Q: The target is a B12-binding domain-containing protein.

Target sequence: MIMSKEKIKVITAKIGTDGHYRGIEAVTRALRDAGMEVIYLGAGRRVEEVVTAVIQEDADVLGLSFLCGGHMQAMRRVMARVKEENLGHVLVVVGGIIYDDEIPEMKELGVAEVFLPGTPLKQGVADYVSREVEKRRAFSEK

Starting minibinder: SIVRRRLRNLLYAIRSKGNPSPEEIAKLVIKNSKRLPESITREALENVYPGDEEKQKEVFDLIFQ

Predicted complex (target, then binder):
């Protein structure tokens, strides 16, 4: 599809005081290696800052990483803001230490996928993101 | 371009409602009006109601009255 040459634009970030940034930086690099435009906001972000960045950049994807807990409360707030701002077109993915019994609630909130530790960065994360964004772009063009 | 991304995002919202009424489409556009030039709205309405100038006008009038 000729129009599919537009780069996928991704915001990656860590919300709150979680300083475990090596995983999200590796994901950021893998997405860039896959040809995506990735803006990593860093750690210590507030929900409002992350949502504002998604809006200002017209991002296709929001990727959030959590290793120290607090993720369910943060994601409830993020997804409420996503709904409030009509950002349903944005692919929201979460990575890190998320317990199996939390995954159904994450997906009910509208998180598209949860990537647990050990997920292959290219085949499991980057390829998934590419396919899902392409699906959403195709859906818009019906 | 930012114009094409915003058109795509609006069409995603409209199509996510299944077969929305003109009133539902107008509400979606009004909710996004801070981010959408009028020309984007016209392009979206042509995409949703191709060749149906009466429905396009109906939705347009609901948005801009």
């Amino acid at each position: 599809m000729i129009m599919s040459k537009e780069k996928i634009k991704v915001i990656t970030a860590k919300i709150g005081t979680d300083g475990h940034y090596r995983g999200i930086e590796a994901v950021t690099r893998a997405l860039r290696d896959a040809g995506m435009e990735v803006i990593y906001l860093g750690a210590g972000r507030r929900v409002e800052e992350v949502v504002t960045a998604v809006i200002q950049e017209d991002a296709d994807v929001l990727g959030l990483s959590f290793l120290c807990g607090g993720h369910m409360q943060a994601m409830r707030r993020v997804m409420a803001r996503v709904k409030e701002e009509n950002l349903g077109h944005v692919l929201v993915v979460v990575g890190g230490i998320i317990y199996d019994d939390e995954i159904p609630e994450m997906k009910e909130l509208g998180v598209a996928e949860v990537f647990l530790p050990g997920t292959p960065l290219k085949q499991g994360v980057a390829d998934y993101v590419s396919r899902e964004v392409e699906k959403r772009r195709a859906f818009s063009e019906k | 371009s930012i114009v094409r991304r915003r058109l795509r995002n609006l069409l995603y919202a409209i199509r996510s409602k299944g077969n929305p009424s003109p009133e539902e489409i107008a509400k979606l556009v009004i909710k996004n009006s801070k981010r959408l030039p009028e020309s984007i709205t016209r392009e979206a309405l042509e995409n949703v109601y191709p060749g149906d100038e009466e429905k396009q006008k109906e939705v347009f009038d609901l948005i801009f009255q």

A: All structures and binding outcomes here are computed predictions, not measurements.

Q: With the starting binder as the reference, what does I2V+R6T+R35M do?

A: Computed binding goes down. Binder R6, on helix 1, has a salt bridge to target D58 that threonine cannot form, while binder I2 and R35 only graze the target. The lost charge is a plausible cause, but the mutant has no reliable pose to inspect.

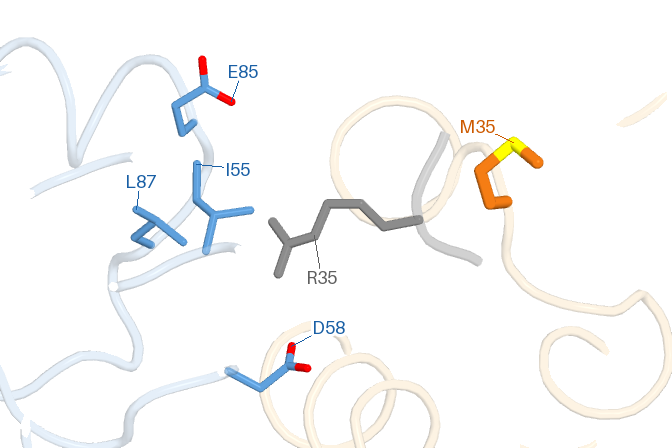
R35M is overlaid on the reference pose near target I55, D58 and E85, with the old side chain gray, the new one orange and target residues blue. Throughout, dashed lines are the polar contacts of just the one model drawn; the description keeps to bonds found in a majority of the models.

Q: What about R6N+K31S?

A: The pair is computed to be unfavorable. It removes the arginine that pairs with target D58 and shortens binder K31, which reaches from helix 2 to target N86. Either could matter, and the mutant's placement is uncertain.

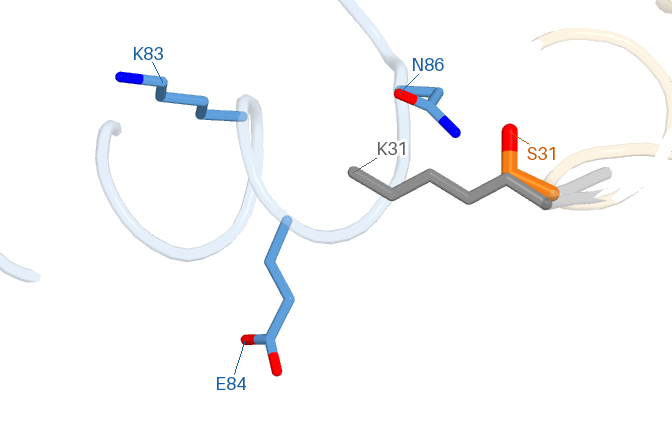
K31S is overlaid on the reference pose beside target K83, E84 and N86.

Q: How does R6Y+N9R+R15K fare?

A: Computed binding falls. Three helix 1 contacts are at stake: binder R6 pairs with target D58, binder N9 hydrogen-bonds to target H89, and binder R15 holds the target's C-terminal end. With no dependable pose, their shares cannot be separated.

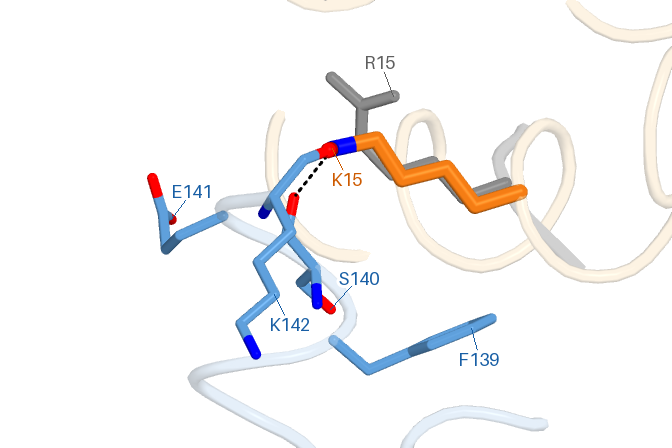
R15K is shown with target F139, S140, E141 and K142.

Q: And K17L+N47M+V59A?

A: Computed binding goes up, and this mutant becomes the reference. Binder N47, on helix 3, only brushes target K142, and none of the new side chains touches the target consistently in this model. The contacts do not explain the gain.

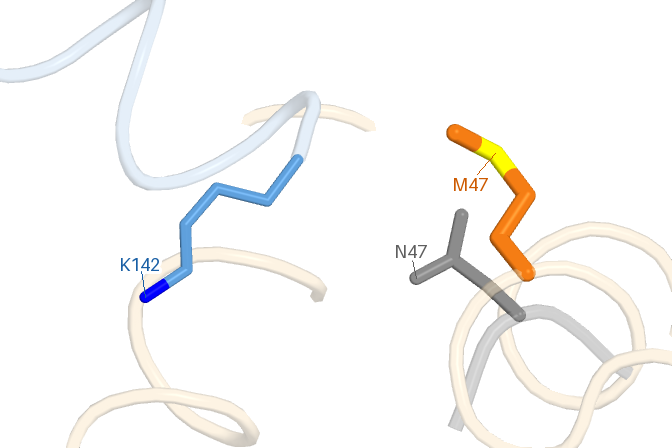
N47M is shown near target K142.

Q: What happens with R6Y+N9R+P50G?

A: Computed binding drops. Binder P50 sits in a loop without lasting target contact, whereas binder R6 and N9 engage target D58 and H89, respectively. The mutant cannot be placed reliably, so its new contacts are unknown.

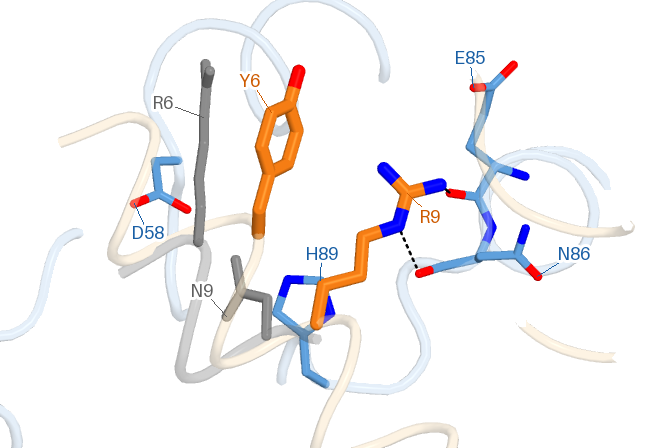
N9R and R6Y appear with target D58, E85, N86 and H89.

Q: What does N9R do alone?

A: It is computed to be favorable and joins the reference. The asparagine's hydrogen bond to target H89 gives way to one from arginine to the backbone of target E85, and the longer side chain lies against target L87 and H89. Binder S1 and R4 also gain polar contacts with target E6. Extra reach probably helps. This casts suspicion on R6Y, shared by both earlier N9R mutants, though it is not isolated.

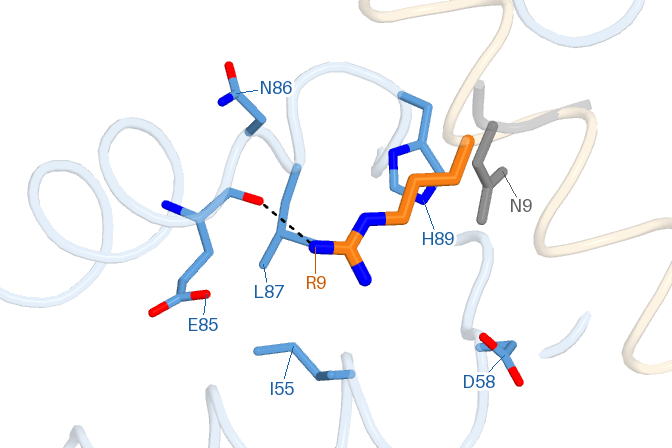
N9R is shown with target residues including E85, L87 and H89.

Q: What about R15M?

A: Computed binding goes down sharply. Binder R15, on helix 1, rests against target F139, S140 and K142 and hydrogen-bonds to the backbone of the latter two. Methionine is long and flexible, but its side chain cannot donate those bonds. That is a likely cause, although the mutant has no trustworthy pose.

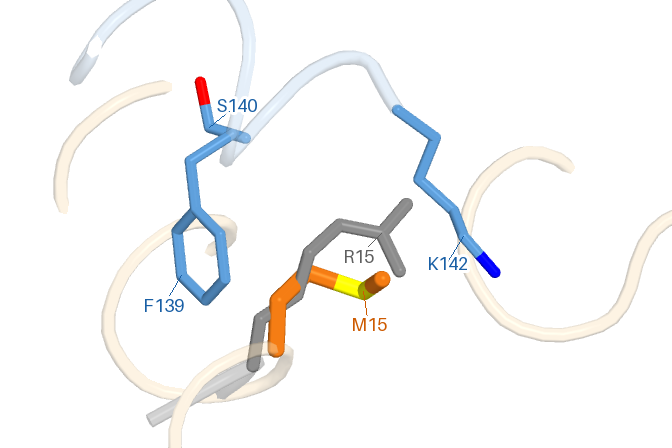
R15M appears beside target F139, S140 and K142.

Q: How does N32I+E38K+F64Y compare?

A: Computed binding rises, and all three mutations carry forward. On helix 2, binder I32 keeps the asparagine's packing against target N86 while giving up its hydrogen bond, so that bond appears dispensable. Binder positions 38 and 64 make no persistent target contact before or after, leaving the source of the gain unclear.

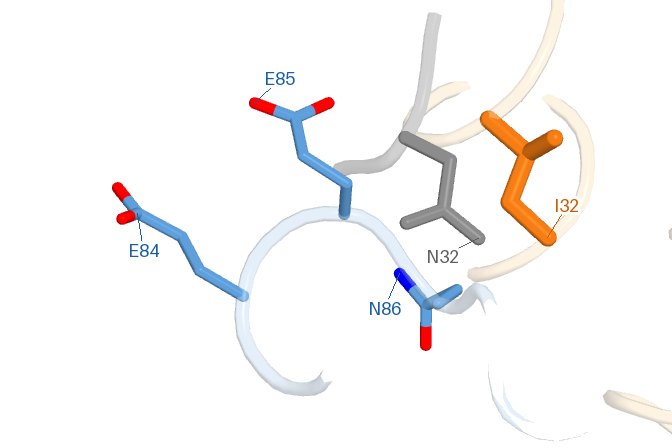
N32I is shown with target E84, E85 and N86.

Q: And R5H+I32Q?

A: This is computed to be strongly unfavorable. Binder R5, on helix 1, forms salt bridges with target E6 and D60 and hydrogen-bonds to the backbone of target K7 and D58. Histidine, shorter and mostly neutral, retains only packing against target D58. Binder Q32 hardly reaches target N86, and binder R6 and R8 lose some packing too. Dismantling the arginine's network probably dominates, but both mutations may contribute.

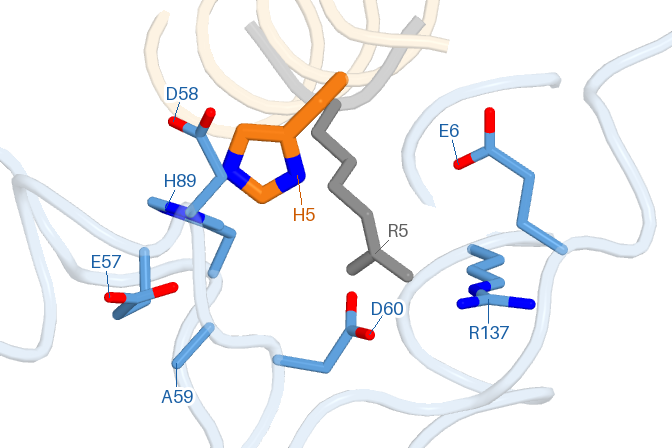
R5H appears among target residues including E6, D58 and D60.

Q: What does I2A+R15H do?

A: Computed binding declines. Binder position 2 skims target D58 either way. Binder H15 still lies against target F139, S140 and K142 but lacks the arginine's hydrogen bonds to their backbone, suggesting that packing alone is a poor substitute. Binder S1 also loses its hydrogen bond to target E6, and binder R8 its packing against target S140.

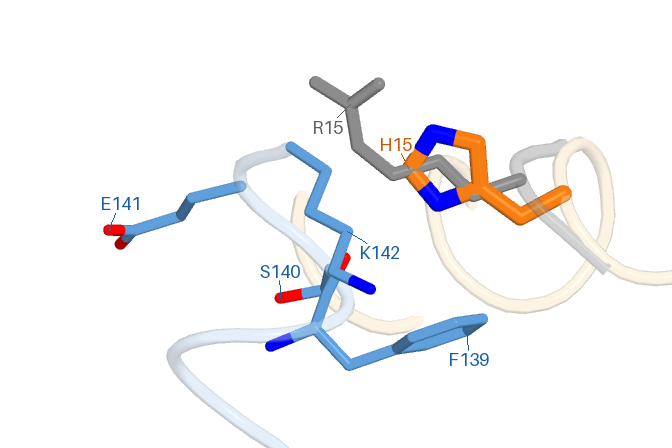
R15H is shown with target F139, S140, E141 and K142.

Q: What about Y12E?

A: Computed binding falls steeply. Binder Y12, on helix 1, nestles among target G88, H89, R136 and F139. The mutant's pose is uncertain, but glutamate presumably cannot replace the ring's broad surface, and its charge would be costly to bury.

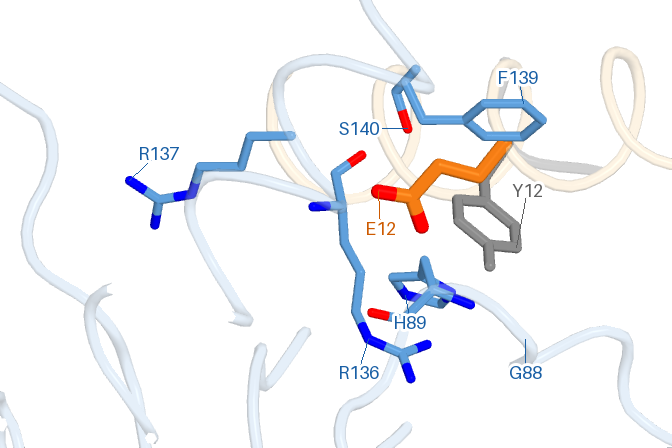
Y12E is overlaid on the reference pose among target residues including G88, H89, R136 and F139.

Q: How does I25V+S33G fare?

A: The pair is computed to be favorable and gives the new reference. Neither binder position 25, on helix 2, nor 33, in a loop, holds a target contact before or after. An effect on the binder's own shape is possible, but the contacts offer no explanation.

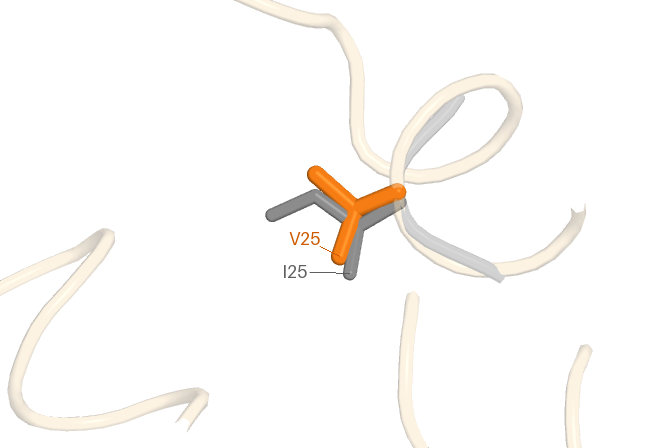
I25V is shown with no target residue close enough to draw.

Q: And R35D+T41I?

A: Computed binding goes up, so both mutations are kept. These binder positions, in a loop and on helix 3, have no regular target contact in either form, and binder R4 loses its salt bridge to target E6. The gain has no evident source at the interface.

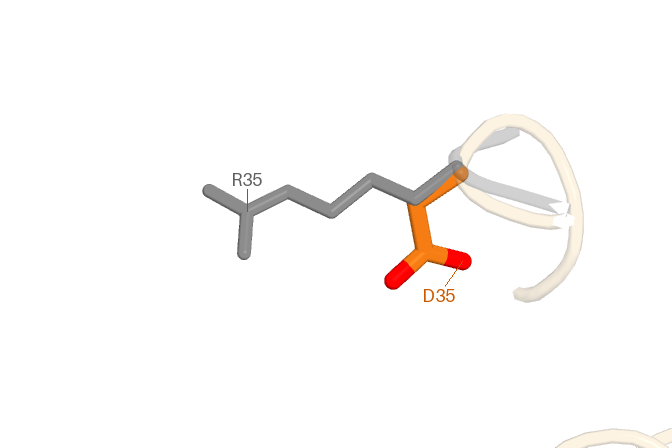
R35D appears with no target residue in drawing range.

Q: What happens with R8D+L11V?

A: Computed binding goes far down. On helix 1, binder R8 forms salt bridges with target E6 and E141, and binder L11 leans on target S140. Aspartate would likely repel those glutamates, while valine offers less reach and suits a helix less well. No reliable pose is available to separate these effects.

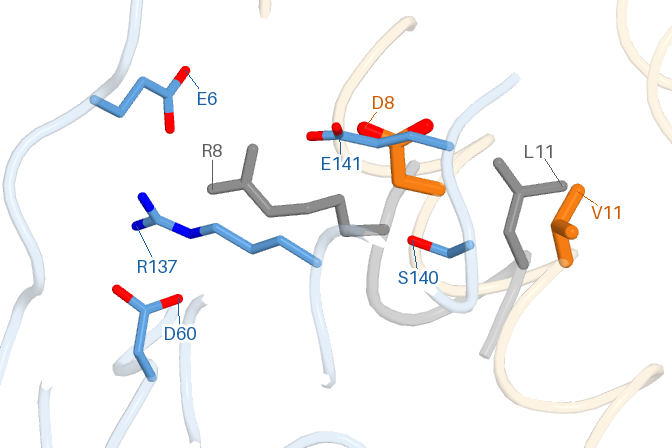
R8D and L11V appear with target E6, D60, R137, S140 and E141.

Q: What about L7F+D35R+E53K?

A: The combination is computed to be unfavorable. None of these positions steadily touches the target, before or after. Binder R8 gains a salt bridge to target D60, but binder R6 loses packing against target D58, and binder R15 loses its hydrogen bond to the backbone of target F139. The effect seems indirect and cannot be assigned to one mutation.

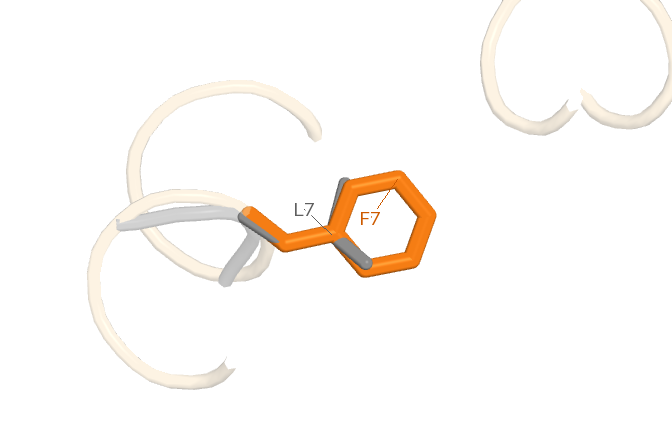
L7F is shown with no target residue near enough to include.

Q: How does R4Y+R5N+S16L compare?

A: Computed binding goes down. Binder Y4 trades a salt bridge with target E141 for packing against target M3, S4 and E6, and binder L16 settles against target F139. Binder N5 keeps contact with target D58 but loses the salt bridge to target D60 and the bond to the backbone of target K7. Binder L7 and R8 gain contacts near the target's N-terminus, while binder R8 and R15 lose some at its C-terminus. The added packing apparently fails to repay the lost polar contacts.

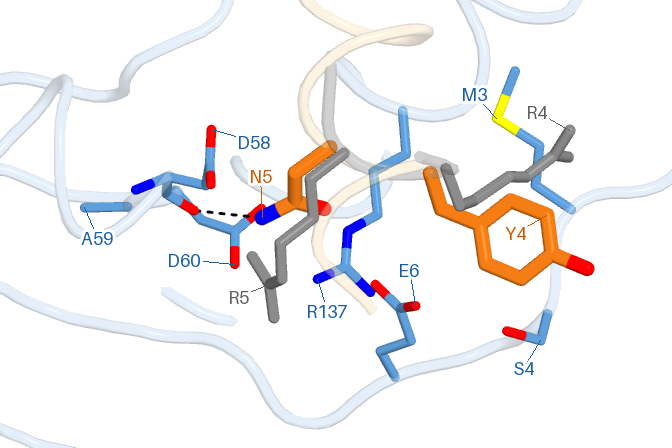
R5N and R4Y appear with target residues including M3, S4, E6, D58 and D60.

Q: And S1Y+R4H+A13N?

A: This mutant is computed to be highly unfavorable. Binder N13 adds hydrogen bonds to target N86, and binder R9 gains a salt bridge to target E85. However, binder Y1 and H4 make no lasting contact, so the bridge from position 4 to target E141 disappears. Binder R6 also loses its bridge to target D58, and binder R8 its hold on target S140. Helix 1 may be gaining on one side at greater cost elsewhere.

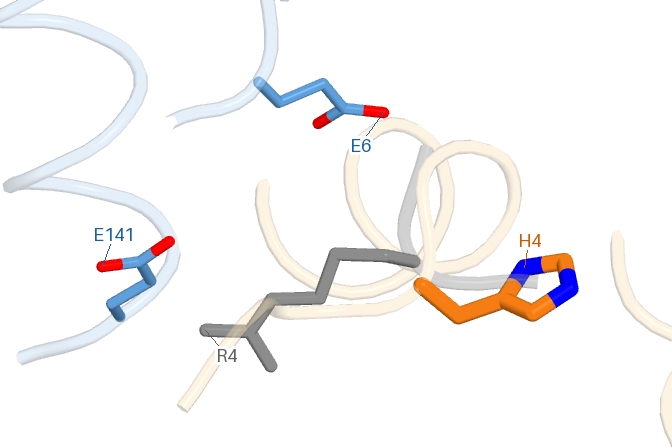
R4H is shown with target E6 and E141.

Q: What does E53K+Y64F do?

A: Computed binding is essentially unchanged, and the reference stays. Both positions lie on binder helix 4, without consistent target contact in either form. Unless their effects cancel, neither mutation matters much.

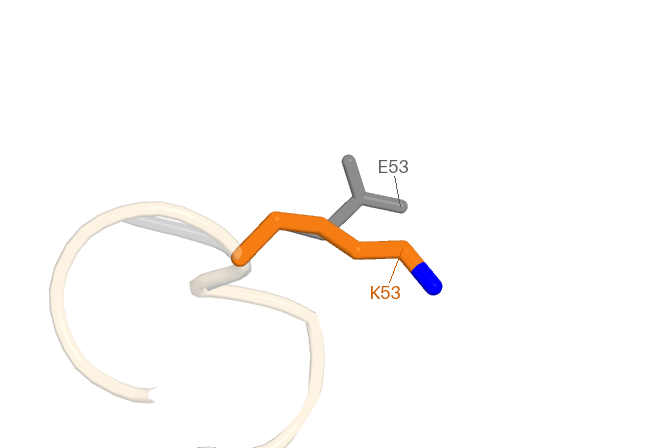
E53K appears with no target residue close enough to draw.

Q: What about K31N?

A: Computed binding drops, so the lysine stays. Binder K31 hydrogen-bonds to target N86 and the backbone of target E84, whereas asparagine only grazes target N86. It is probably too short to span the gap from helix 2.

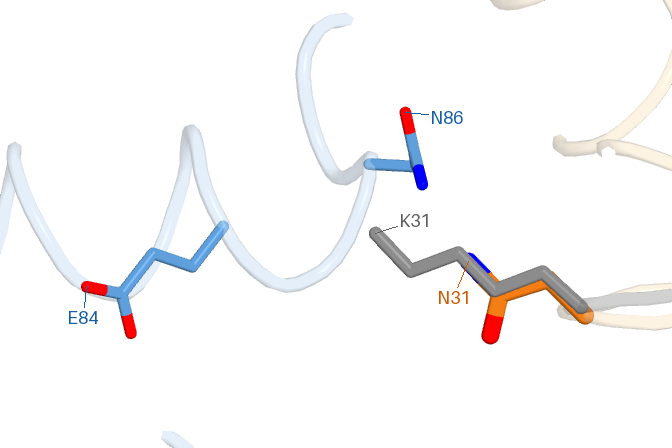
K31N is shown beside target E84 and N86.

Q: Which design is best overall?

A: It is the reference carrying N9R+K17L+I25V+N32I+S33G+R35D+E38K+T41I+N47M+V59A+F64Y. Its computed binding is far above the start's, and its interface is predicted with confidence.

Its sequence: SIVRRRLRRLLYAIRSLGNPSPEEVAKLVIKIGKDLPKSIIREALEMVYPGDEEKQKEAFDLIYQ

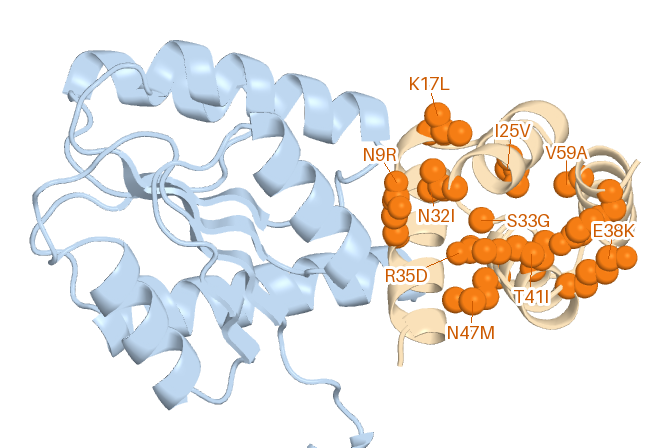
The whole final complex shows the target in pale blue and the binder in pale orange, with side chains that differ from the start as orange spheres.

Q: What does this target want from a binder?

A: The predictions favor an arginine-rich helix 1 that meets the target's acidic side chains and backbone. Binder R4 pairs with target E141, binder R5 with target D60, binder R6 with target D58, and binder R8 with target E6 and E141, although evidence for these positions comes only from combined mutations.

Single mutations support an aromatic ring at binder position 12, against target H89 and F139. They also support long, positively charged hydrogen-bond donors: binder R9 for the backbone of target E85, binder R15 for the target's C-terminal backbone, and binder K31 for target E84 and N86. In the final model, nonpolar binder L11, I32 and M47 add packing against target S140, N86 and E141, respectively.

The predictions argue against shortening or neutralizing those basic side chains, putting acids at binder positions 8 or 12, or trading salt bridges for extra packing. Positions without direct contact are worth varying too, since several combinations there raise computed binding for reasons the contacts do not reveal.